# Editing a minibinder against a YdhG-like protein

The binder covers a surface of strands and loops on a YdhG-like domain-containing protein from Bacteroidota. The strands present several tyrosines, a tryptophan, a methionine and an arginine, while the loops offer lysines and exposed backbone groups. The binder is an 80-residue miniprotein that meets this surface mainly through its first two helices. All structures and outcomes here come from computation, with nothing measured in the laboratory.

Target sequence: MAELKTKPENVDIKAFIDALPDEQRDDCNYLLKTMQKITGEKPEFWTGGMIGFGRYTYQGKTCSGEWFPLGFSPRKNYLSIYLLGYIDESDPLLTNLGKFKAGKGCLNIKRLSDIDKPVLEQIIKNNNKK

Starting binder sequence: SLTPAEILGEDAARLIAEMVEDGEESKKAKIIKSGMLDAFFEVAEELGIDPEEAIRKYAKFIKSPKARREFIRLVREAGQ

In silico complex, binder last:
């Protein structure tokens, strides 16, 4: 049984976000507050610059580990929003979200000004119930 | 002493190998795998790590030739 090494790390999230370019910093501060408010979970910094809210224990046949039901990550040119709960690409919420690209496990958004924040918040709320 | 890219690459390889060898792929497992691969590629790009180098380093955690080919395919696809 192999244990996954991706896990929460002891990194100062405020310092990490404060070091980002201004536009990403503002967007990340919004996501941090919004996701914490919706989930009631304390944010944790994960391997590779992901900020997760909550814990999900993955127990597979040959490996096990931790993951997070909800999170985000600032990348060089976009923000990734990770949703462990499934969202159907035909969901009307995605139609009304605005400018994004669907990744294989995330929503990729260049700037939060490109999307409808109330719609994003509803997507996060729906993910939190699953 | 493992770097974030090495950690994410190893974990992604293990998850892919498990899914291929077991013949099952739950929706949550797909999402976790995809999230790790996305994070791995972004970190690797920031560090200048070539996808082919990443394949050489992490395919070793996959014993099944079928699973190894699938891992390689996913890494190359994501690197495009």
């Amino acid at each position: 049984m192999a244990e996954l090494k991706t896990k929460p790390e002891n990194v100062d999230i405020k310092a990490f976000i404060d070091a980002l370019p201004d536009e990403q910093r503002d967007d990340c501060n919004y996501l941090l507050k919004t996701m914490q408010k919706i989930t009631g979970e304390k944010p944790e910094f994960w391997t590779g610059g992901m900020i997760g809210f909550g814990r999900y224990t993955y127990q597979g046949k040959t490996c096990s580990g931790e993951w997070f039901p909800l999170g985000f990550s600032p990348r060089k040119n976009y923000l990734s929003i990770y949703l462990l709960g499934y969202i159907d690409e035909s969901d009307p919420l995605l139609t009304n979200l605005g400018k994004f690209k669907a990744g294989k496990g995330c929503l990729n958004i260049k700037r939060l000004s490109d999307i409808d924040k109330p719609v994003l918040e509803q997507i996060i709320k729906n993910n939190n119930k699953k | 002493s493992l770097t974030p890219a090495e950690i994410l690459g190893e974990d992604a390889a293990r998850l892919i190998a498990e899914m291929v060898e077991d013949g099952e792929e739950s929706k949550k497992a797909k999402i976790i795998k995809s999230g790790m691969l996305d994070a791995f590629f972004e970190v690797a790009e920031e560090l200048g790590i070539d996808p082919e180098e990443a394949i050489r380093k992490y395919a070793k955690f996959i014993k099944s030739p079928k699973a190894r080919r699938e891992f390689i395919r996913l890494v190359r696809e994501a690197g495009q």

## K27L

Binder Lys27, in helix 2, has no stable contact with the target. In the prediction, leucine seems to leave affinity about where it was, and the edit is not kept. Leu27 reaches target Tyr86, while binder Ile7 loses contact with target Thr6. An added hydrophobic contact need not bring a net gain.

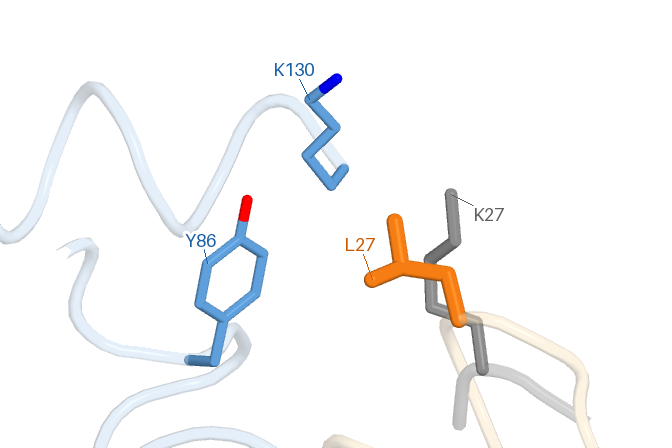
K27L beside target Tyr86 and Lys130, with the old side chain gray, the new one orange and target residues blue. These views use one predicted model apiece and draw its polar contacts as dashes; a bond that most other predictions lack is treated as absent in the text.

## K28M

Binder Lys28, also in helix 2, lies against target Tyr56. With methionine here, the predicted strength of binding shrinks sharply. The variant cannot be placed reliably on the target, so there are no new contacts to interpret. Methionine is similarly long and flexible, which suggests that lysine's charged amino group matters.

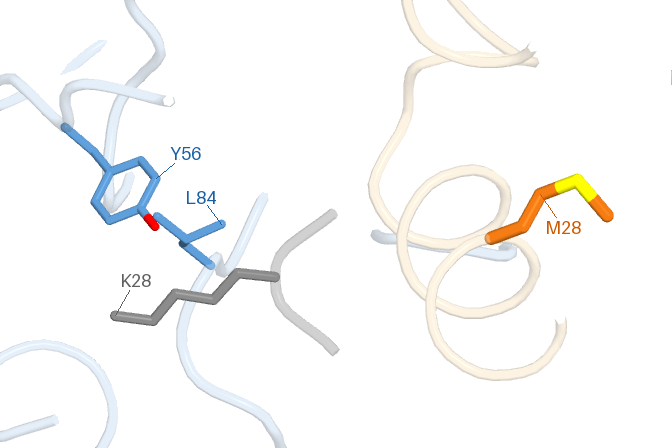
K28M with target Tyr56 and Leu84.

## M36S

Binder Met36 extends from helix 2 to target Thr6 and Trp67. The M36S variant's affinity is estimated to be far lower than that of the best design so far, still the starting sequence. No dependable bound arrangement emerges. A small, polar serine probably cannot fill the space that methionine occupies against the tryptophan ring.

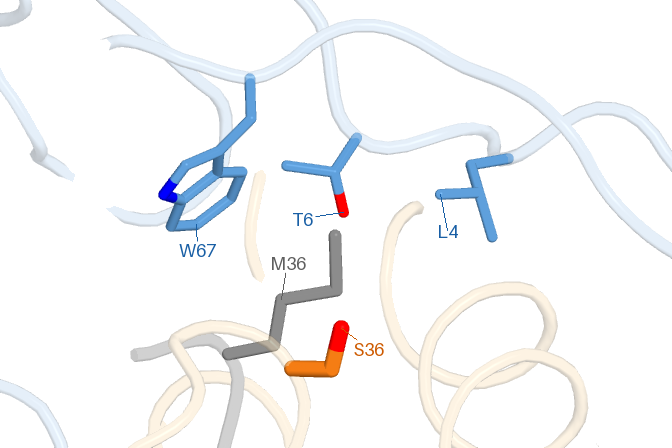
M36S with target Leu4, Thr6 and Trp67.

## S34T+V43I

Each edit adds one carbon to a side chain in helix 2, where binder Ser34 touches target Lys104 and binder Val43 touches target Gly48. As modelled, this variant looks like a better binder than the best design so far, and both edits are carried forward.

The old contacts remain, with Thr34 also reaching target Tyr86 and Ile43 reaching target Arg75. Among other gains, binder Lys28 forms a hydrogen bond to the backbone of target Thr57. Fuller packing is a plausible cause, but the credit cannot be divided between the edits.

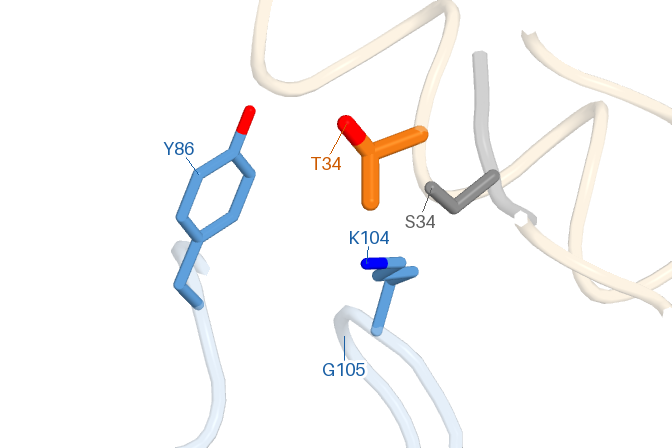
S34T with target Tyr86, Lys104 and Gly105.

## M36A+I43V

This variant shortens binder Met36, which touches target Thr6 and Trp67, and returns binder Ile43, which touches target Gly48 and Arg75, to valine. It would seem that the pair leaves predicted affinity much lower.

Ala36 only grazes Trp67, and Val43 has no consistent contact. A new salt bridge between binder Glu46 and target Arg75 does not compensate. The earlier serine result makes lost bulk at position 36 a likely contributor, although both edits may play a part.

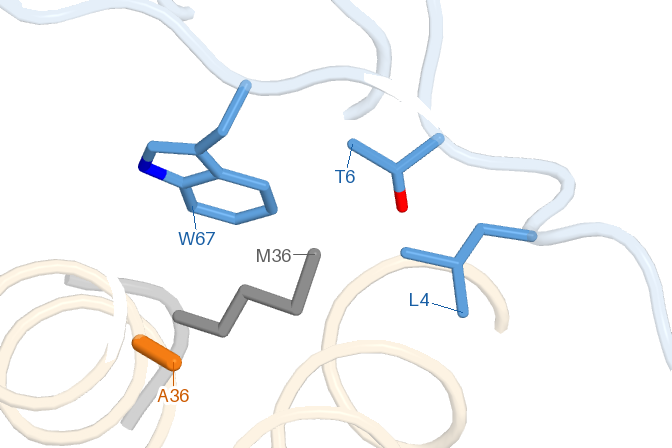
M36A with target Leu4, Thr6 and Trp67.

## R14E

Binder Arg14, in helix 1, rests against target Leu4, and glutamate reverses its charge. For this variant, the computed strength of binding shrinks. Glu14 touches target Ala2 instead of Leu4. Some contacts form elsewhere, but binder Leu8, Leu15 and Lys28 each lose one. Although target Lys5 is nearby, packing against Leu4 may be worth more here than a complementary charge.

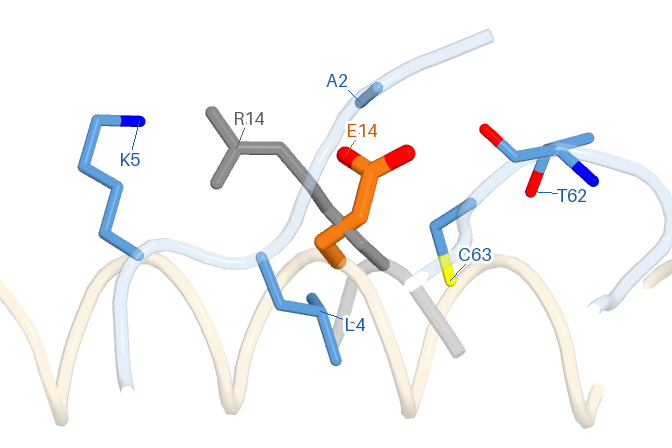
R14E with target Ala2, Leu4, Lys5, Thr62 and Cys63.

## R14P+I31Y

Proline replaces binder Arg14, which touches target Leu4, and tyrosine replaces binder Ile31, which meets target Leu84 from helix 2. Affinity is estimated to be far below that of the best design so far, and the binder's placement becomes uncertain. Proline may disrupt helix 1 because it lacks a backbone amide hydrogen, and tyrosine may crowd the target loop around Leu84. Neither edit is tested alone.

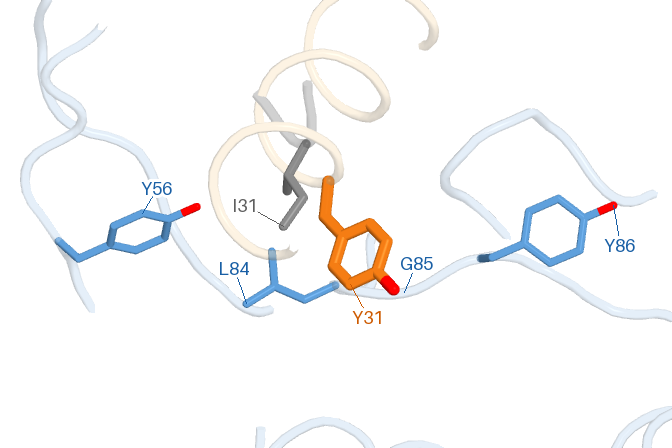
I31Y with target Tyr56, Leu84, Gly85 and Tyr86.

## R14L

Binder Arg14, lying against target Leu4, now becomes leucine. In the prediction, this variant looks like a better binder than the best design so far, and R14L joins S34T+V43I.

Leu14 keeps the Leu4 contact and adds target Cys63. Binder Glu18 and Glu25 gain contacts, while binder Asp22 and Lys30 each lose one. A helix-friendly, nonpolar side chain probably suits this gap between two target loops. Arginine's long stem could partly serve that role, whereas glutamate and proline would serve it poorly.

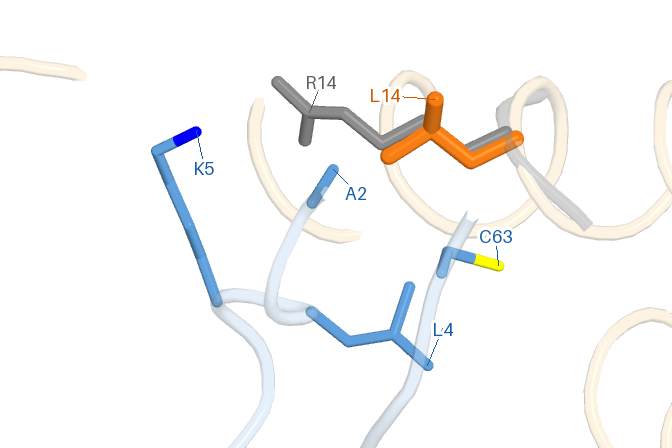
R14L with target Ala2, Leu4, Lys5 and Cys63.

## K28V

Binder Lys28 now lies against target Tyr56 and Tyr58 and hydrogen-bonds to the backbone of target Thr57. Valine appears to leave the modelled affinity far lower. Val28 still touches both rings, but the hydrogen bond disappears, along with some packing elsewhere. Since methionine also fares badly, nonpolar contact alone seems insufficient. Lysine offers both a hydrocarbon stem for the rings and a charged tip that can donate hydrogen bonds.

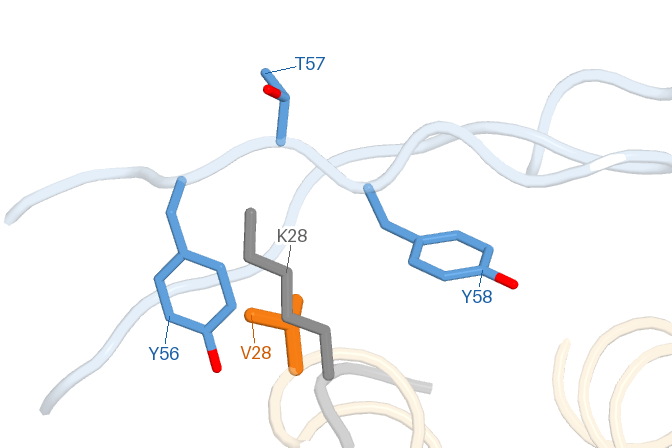
K28V with target Tyr56, Thr57 and Tyr58.

## D22H

Binder Asp22, near the end of helix 1, has no lasting target contact in the best design so far. For the D22H variant, the predicted strength of binding grows, and the edit is carried forward.

His22 settles against target Lys61 and Thr62. Binder Glu24 takes over from binder Glu25 against target Tyr58 and forms a hydrogen bond to it. The histidine ring probably offers the target loop a broader surface than aspartate does, though the neighboring rearrangement may also contribute.

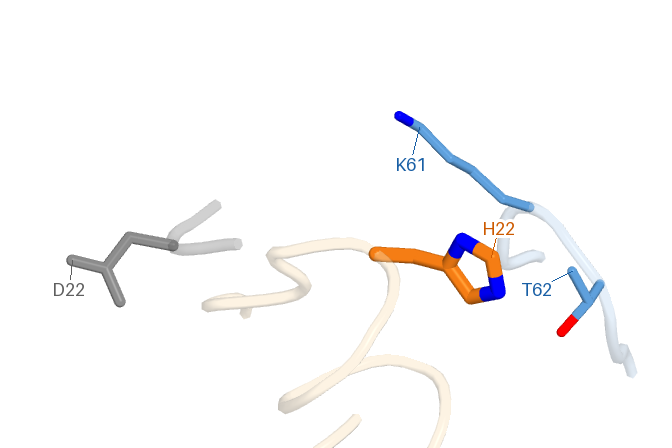
D22H with target Lys61 and Thr62.

## E42D

Binder Glu42, in helix 2, forms a salt bridge with target Arg75, hydrogen-bonds to target Ser80 and Tyr82, and touches target Tyr78. The E42D variant's affinity is estimated to be close to that of the best design so far, so glutamate stays. Asp42 preserves the salt bridge and hydrogen bonds and adds a bond to Tyr78, though it gives up packing against Tyr82. This polar site apparently accepts a carboxylate at either length.

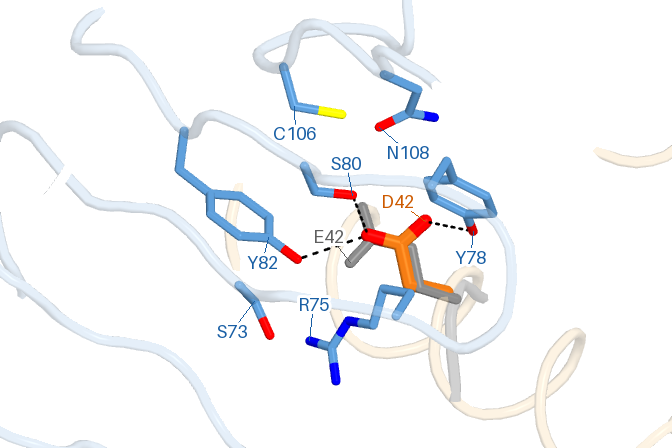
E42D with target Arg75, Tyr78, Ser80 and Tyr82.

## A39E

Binder Ala39, in helix 2, sits against target Met50. With glutamate in its place, the modelled variant looks like a much worse binder than the best design so far. It has no trustworthy position on the target. Alanine probably lets the helix approach closely, leaving little room for a larger side chain whose charge would be costly to bury against methionine.

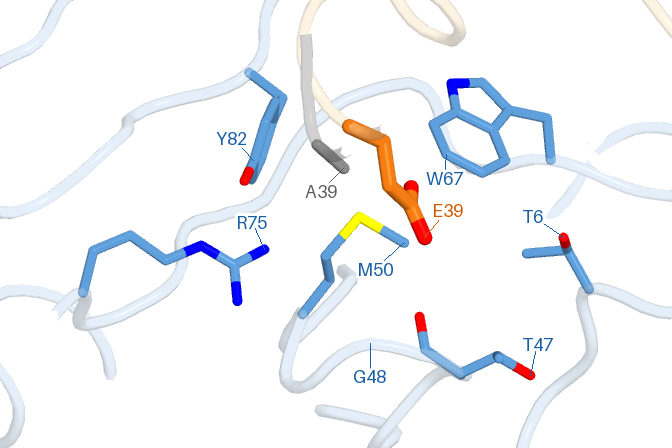
A39E with target Met50 and surrounding residues, including Trp67, Arg75 and Tyr82.

## D11H

Binder Asp11, in helix 1, touches target Leu4 and Lys5. It hydrogen-bonds to the target backbone at Lys5 and Thr6, and to the Thr6 side chain. It would seem that histidine leaves the computed affinity much lower. His11 touches all three residues but keeps only the hydrogen bond to the Lys5 backbone. The ring probably cannot reproduce the way a compact carboxylate accepts bonds from neighboring donors.

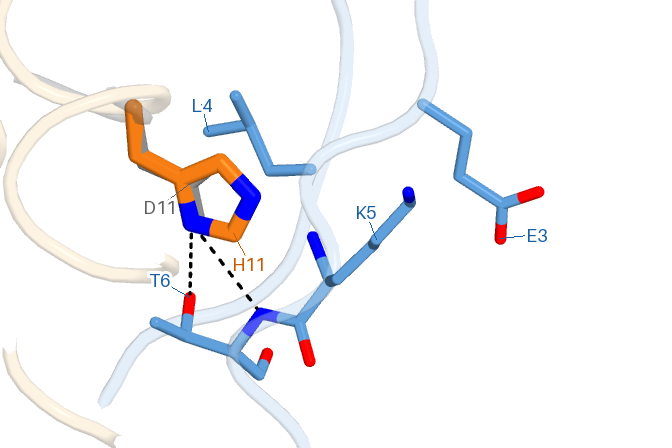
D11H with target Glu3, Leu4, Lys5 and Thr6.

## D11E

This edit lengthens binder Asp11, the hydrogen-bonding partner of target Lys5 and Thr6, while keeping its charge. The expected strength of binding falls steeply.

Glu11 retains the same contacts, so these do not explain the result. Elsewhere, binder Leu2, Ile7 and Leu14 lose their packing against target Lys5, Thr6 and Leu4, respectively. With histidine also disfavored, one interpretation is that larger side chains disturb the fit of the target's N-terminal segment.

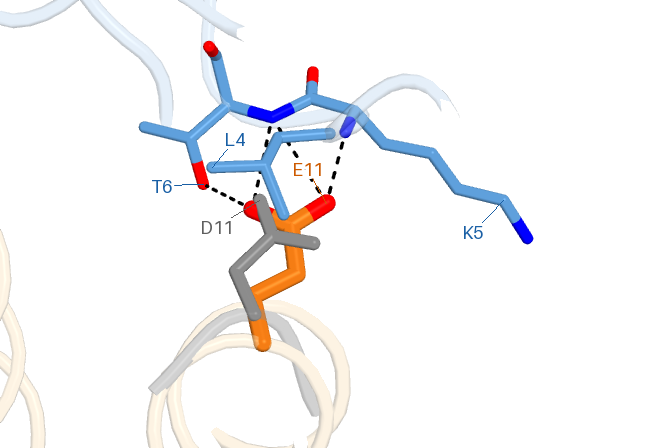
D11E with target Leu4, Lys5 and Thr6.

## E24W

Binder Glu24, in the loop between helices 1 and 2, touches and hydrogen-bonds to target Tyr58. The E24W variant's affinity is estimated to be far lower than that of the best design so far. Trp24 finds no stable partner on the target, and binder Ile7 and Leu14 lose contact with target Thr6 and Cys63, respectively. The edit seems to sacrifice a polar interaction without gaining any aromatic packing.

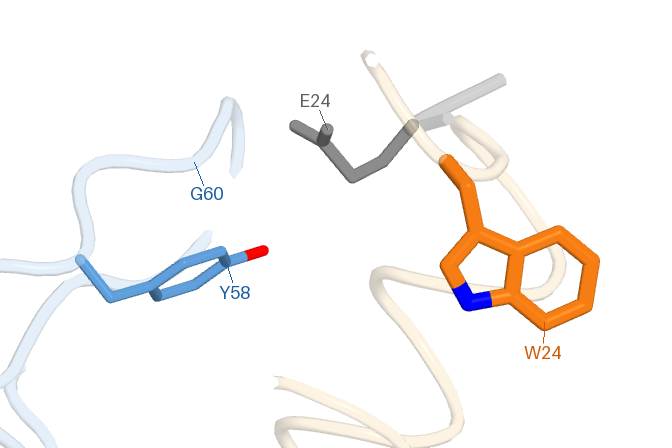
E24W with target Tyr58 and Gly60.

## H22V+E42G

Valine replaces binder His22, which touches target Lys61 and Thr62. Glycine replaces binder Glu42, which engages target Arg75, Tyr78, Ser80 and Tyr82. As computed, this variant looks like a far worse binder than the best design so far.

Val22 keeps only Lys61, Gly42 merely brushes Arg75 and Tyr78, and binder Glu24 lets go of target Tyr58. Losing the carboxylate's bonds is probably costly, and glycine may loosen the helix, but the effects of the two edits cannot be separated.

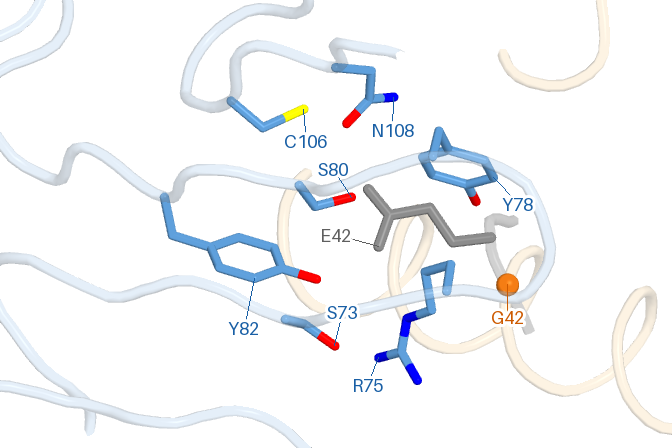
E42G with target Arg75, Tyr78, Ser80 and Tyr82.

## E46D

Binder Glu46, late in helix 2, touches target Arg75 and Lys76 and hydrogen-bonds to the Lys76 backbone. Aspartate would seem to leave predicted affinity about where it was, and the edit is not kept. Asp46 makes the same contacts, suggesting that this edge of the interface tolerates a shorter reach.

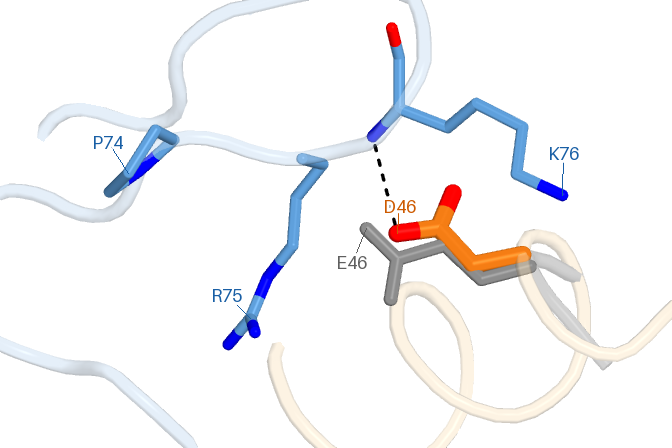
E46D with target Pro74, Arg75 and Lys76.

## The resulting design

The best design overall carries R14L+D22H+S34T+V43I. It is predicted to bind much more strongly than the starting design, and its interface is modelled with confidence.

Final binder sequence: SLTPAEILGEDAALLIAEMVEHGEESKKAKIIKTGMLDAFFEIAEELGIDPEEAIRKYAKFIKSPKARREFIRLVREAGQ

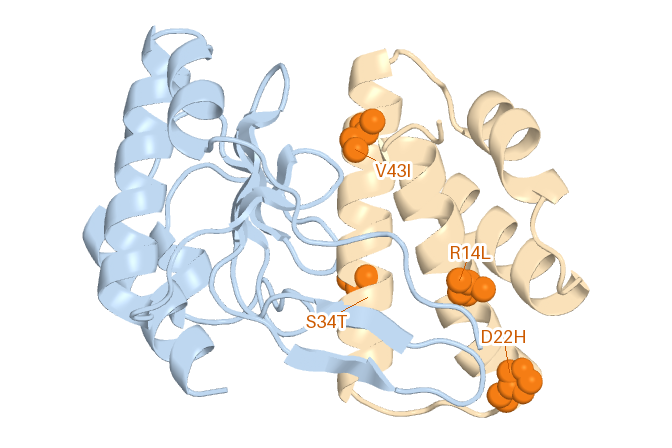
The whole final complex, with the target pale blue, the binder pale orange and the side chains changed by R14L+D22H+S34T+V43I as orange spheres.

## What this target wants from a binder

Along binder helix 1, the predictions favor aspartate at position 11 for bonding to target Lys5 and Thr6, leucine at 14 between target Leu4 and Cys63, and histidine at 22 against target Lys61 and Thr62. In the following loop, binder Glu24 supplies a polar partner for target Tyr58.

Along binder helix 2, they favor lysine at 28 beside the target tyrosines, methionine at 36 against target Trp67, a small alanine at 39 against target Met50, and an acidic side chain at 42 facing target Arg75. Binder Thr34 and Ile43 are favored as a pair. Binder Glu18, Ile32 and Asp38 also make extensive contacts, but no variant tests them.

The predictions tolerate either acid at binder positions 42 and 46, yet strongly disfavor lengthening the acid at 11. They also argue against nonpolar replacements at 28, small side chains at 36, glutamate at 14 or 39, and tryptophan at 24. How conservative an edit is depends on the part of the target it faces.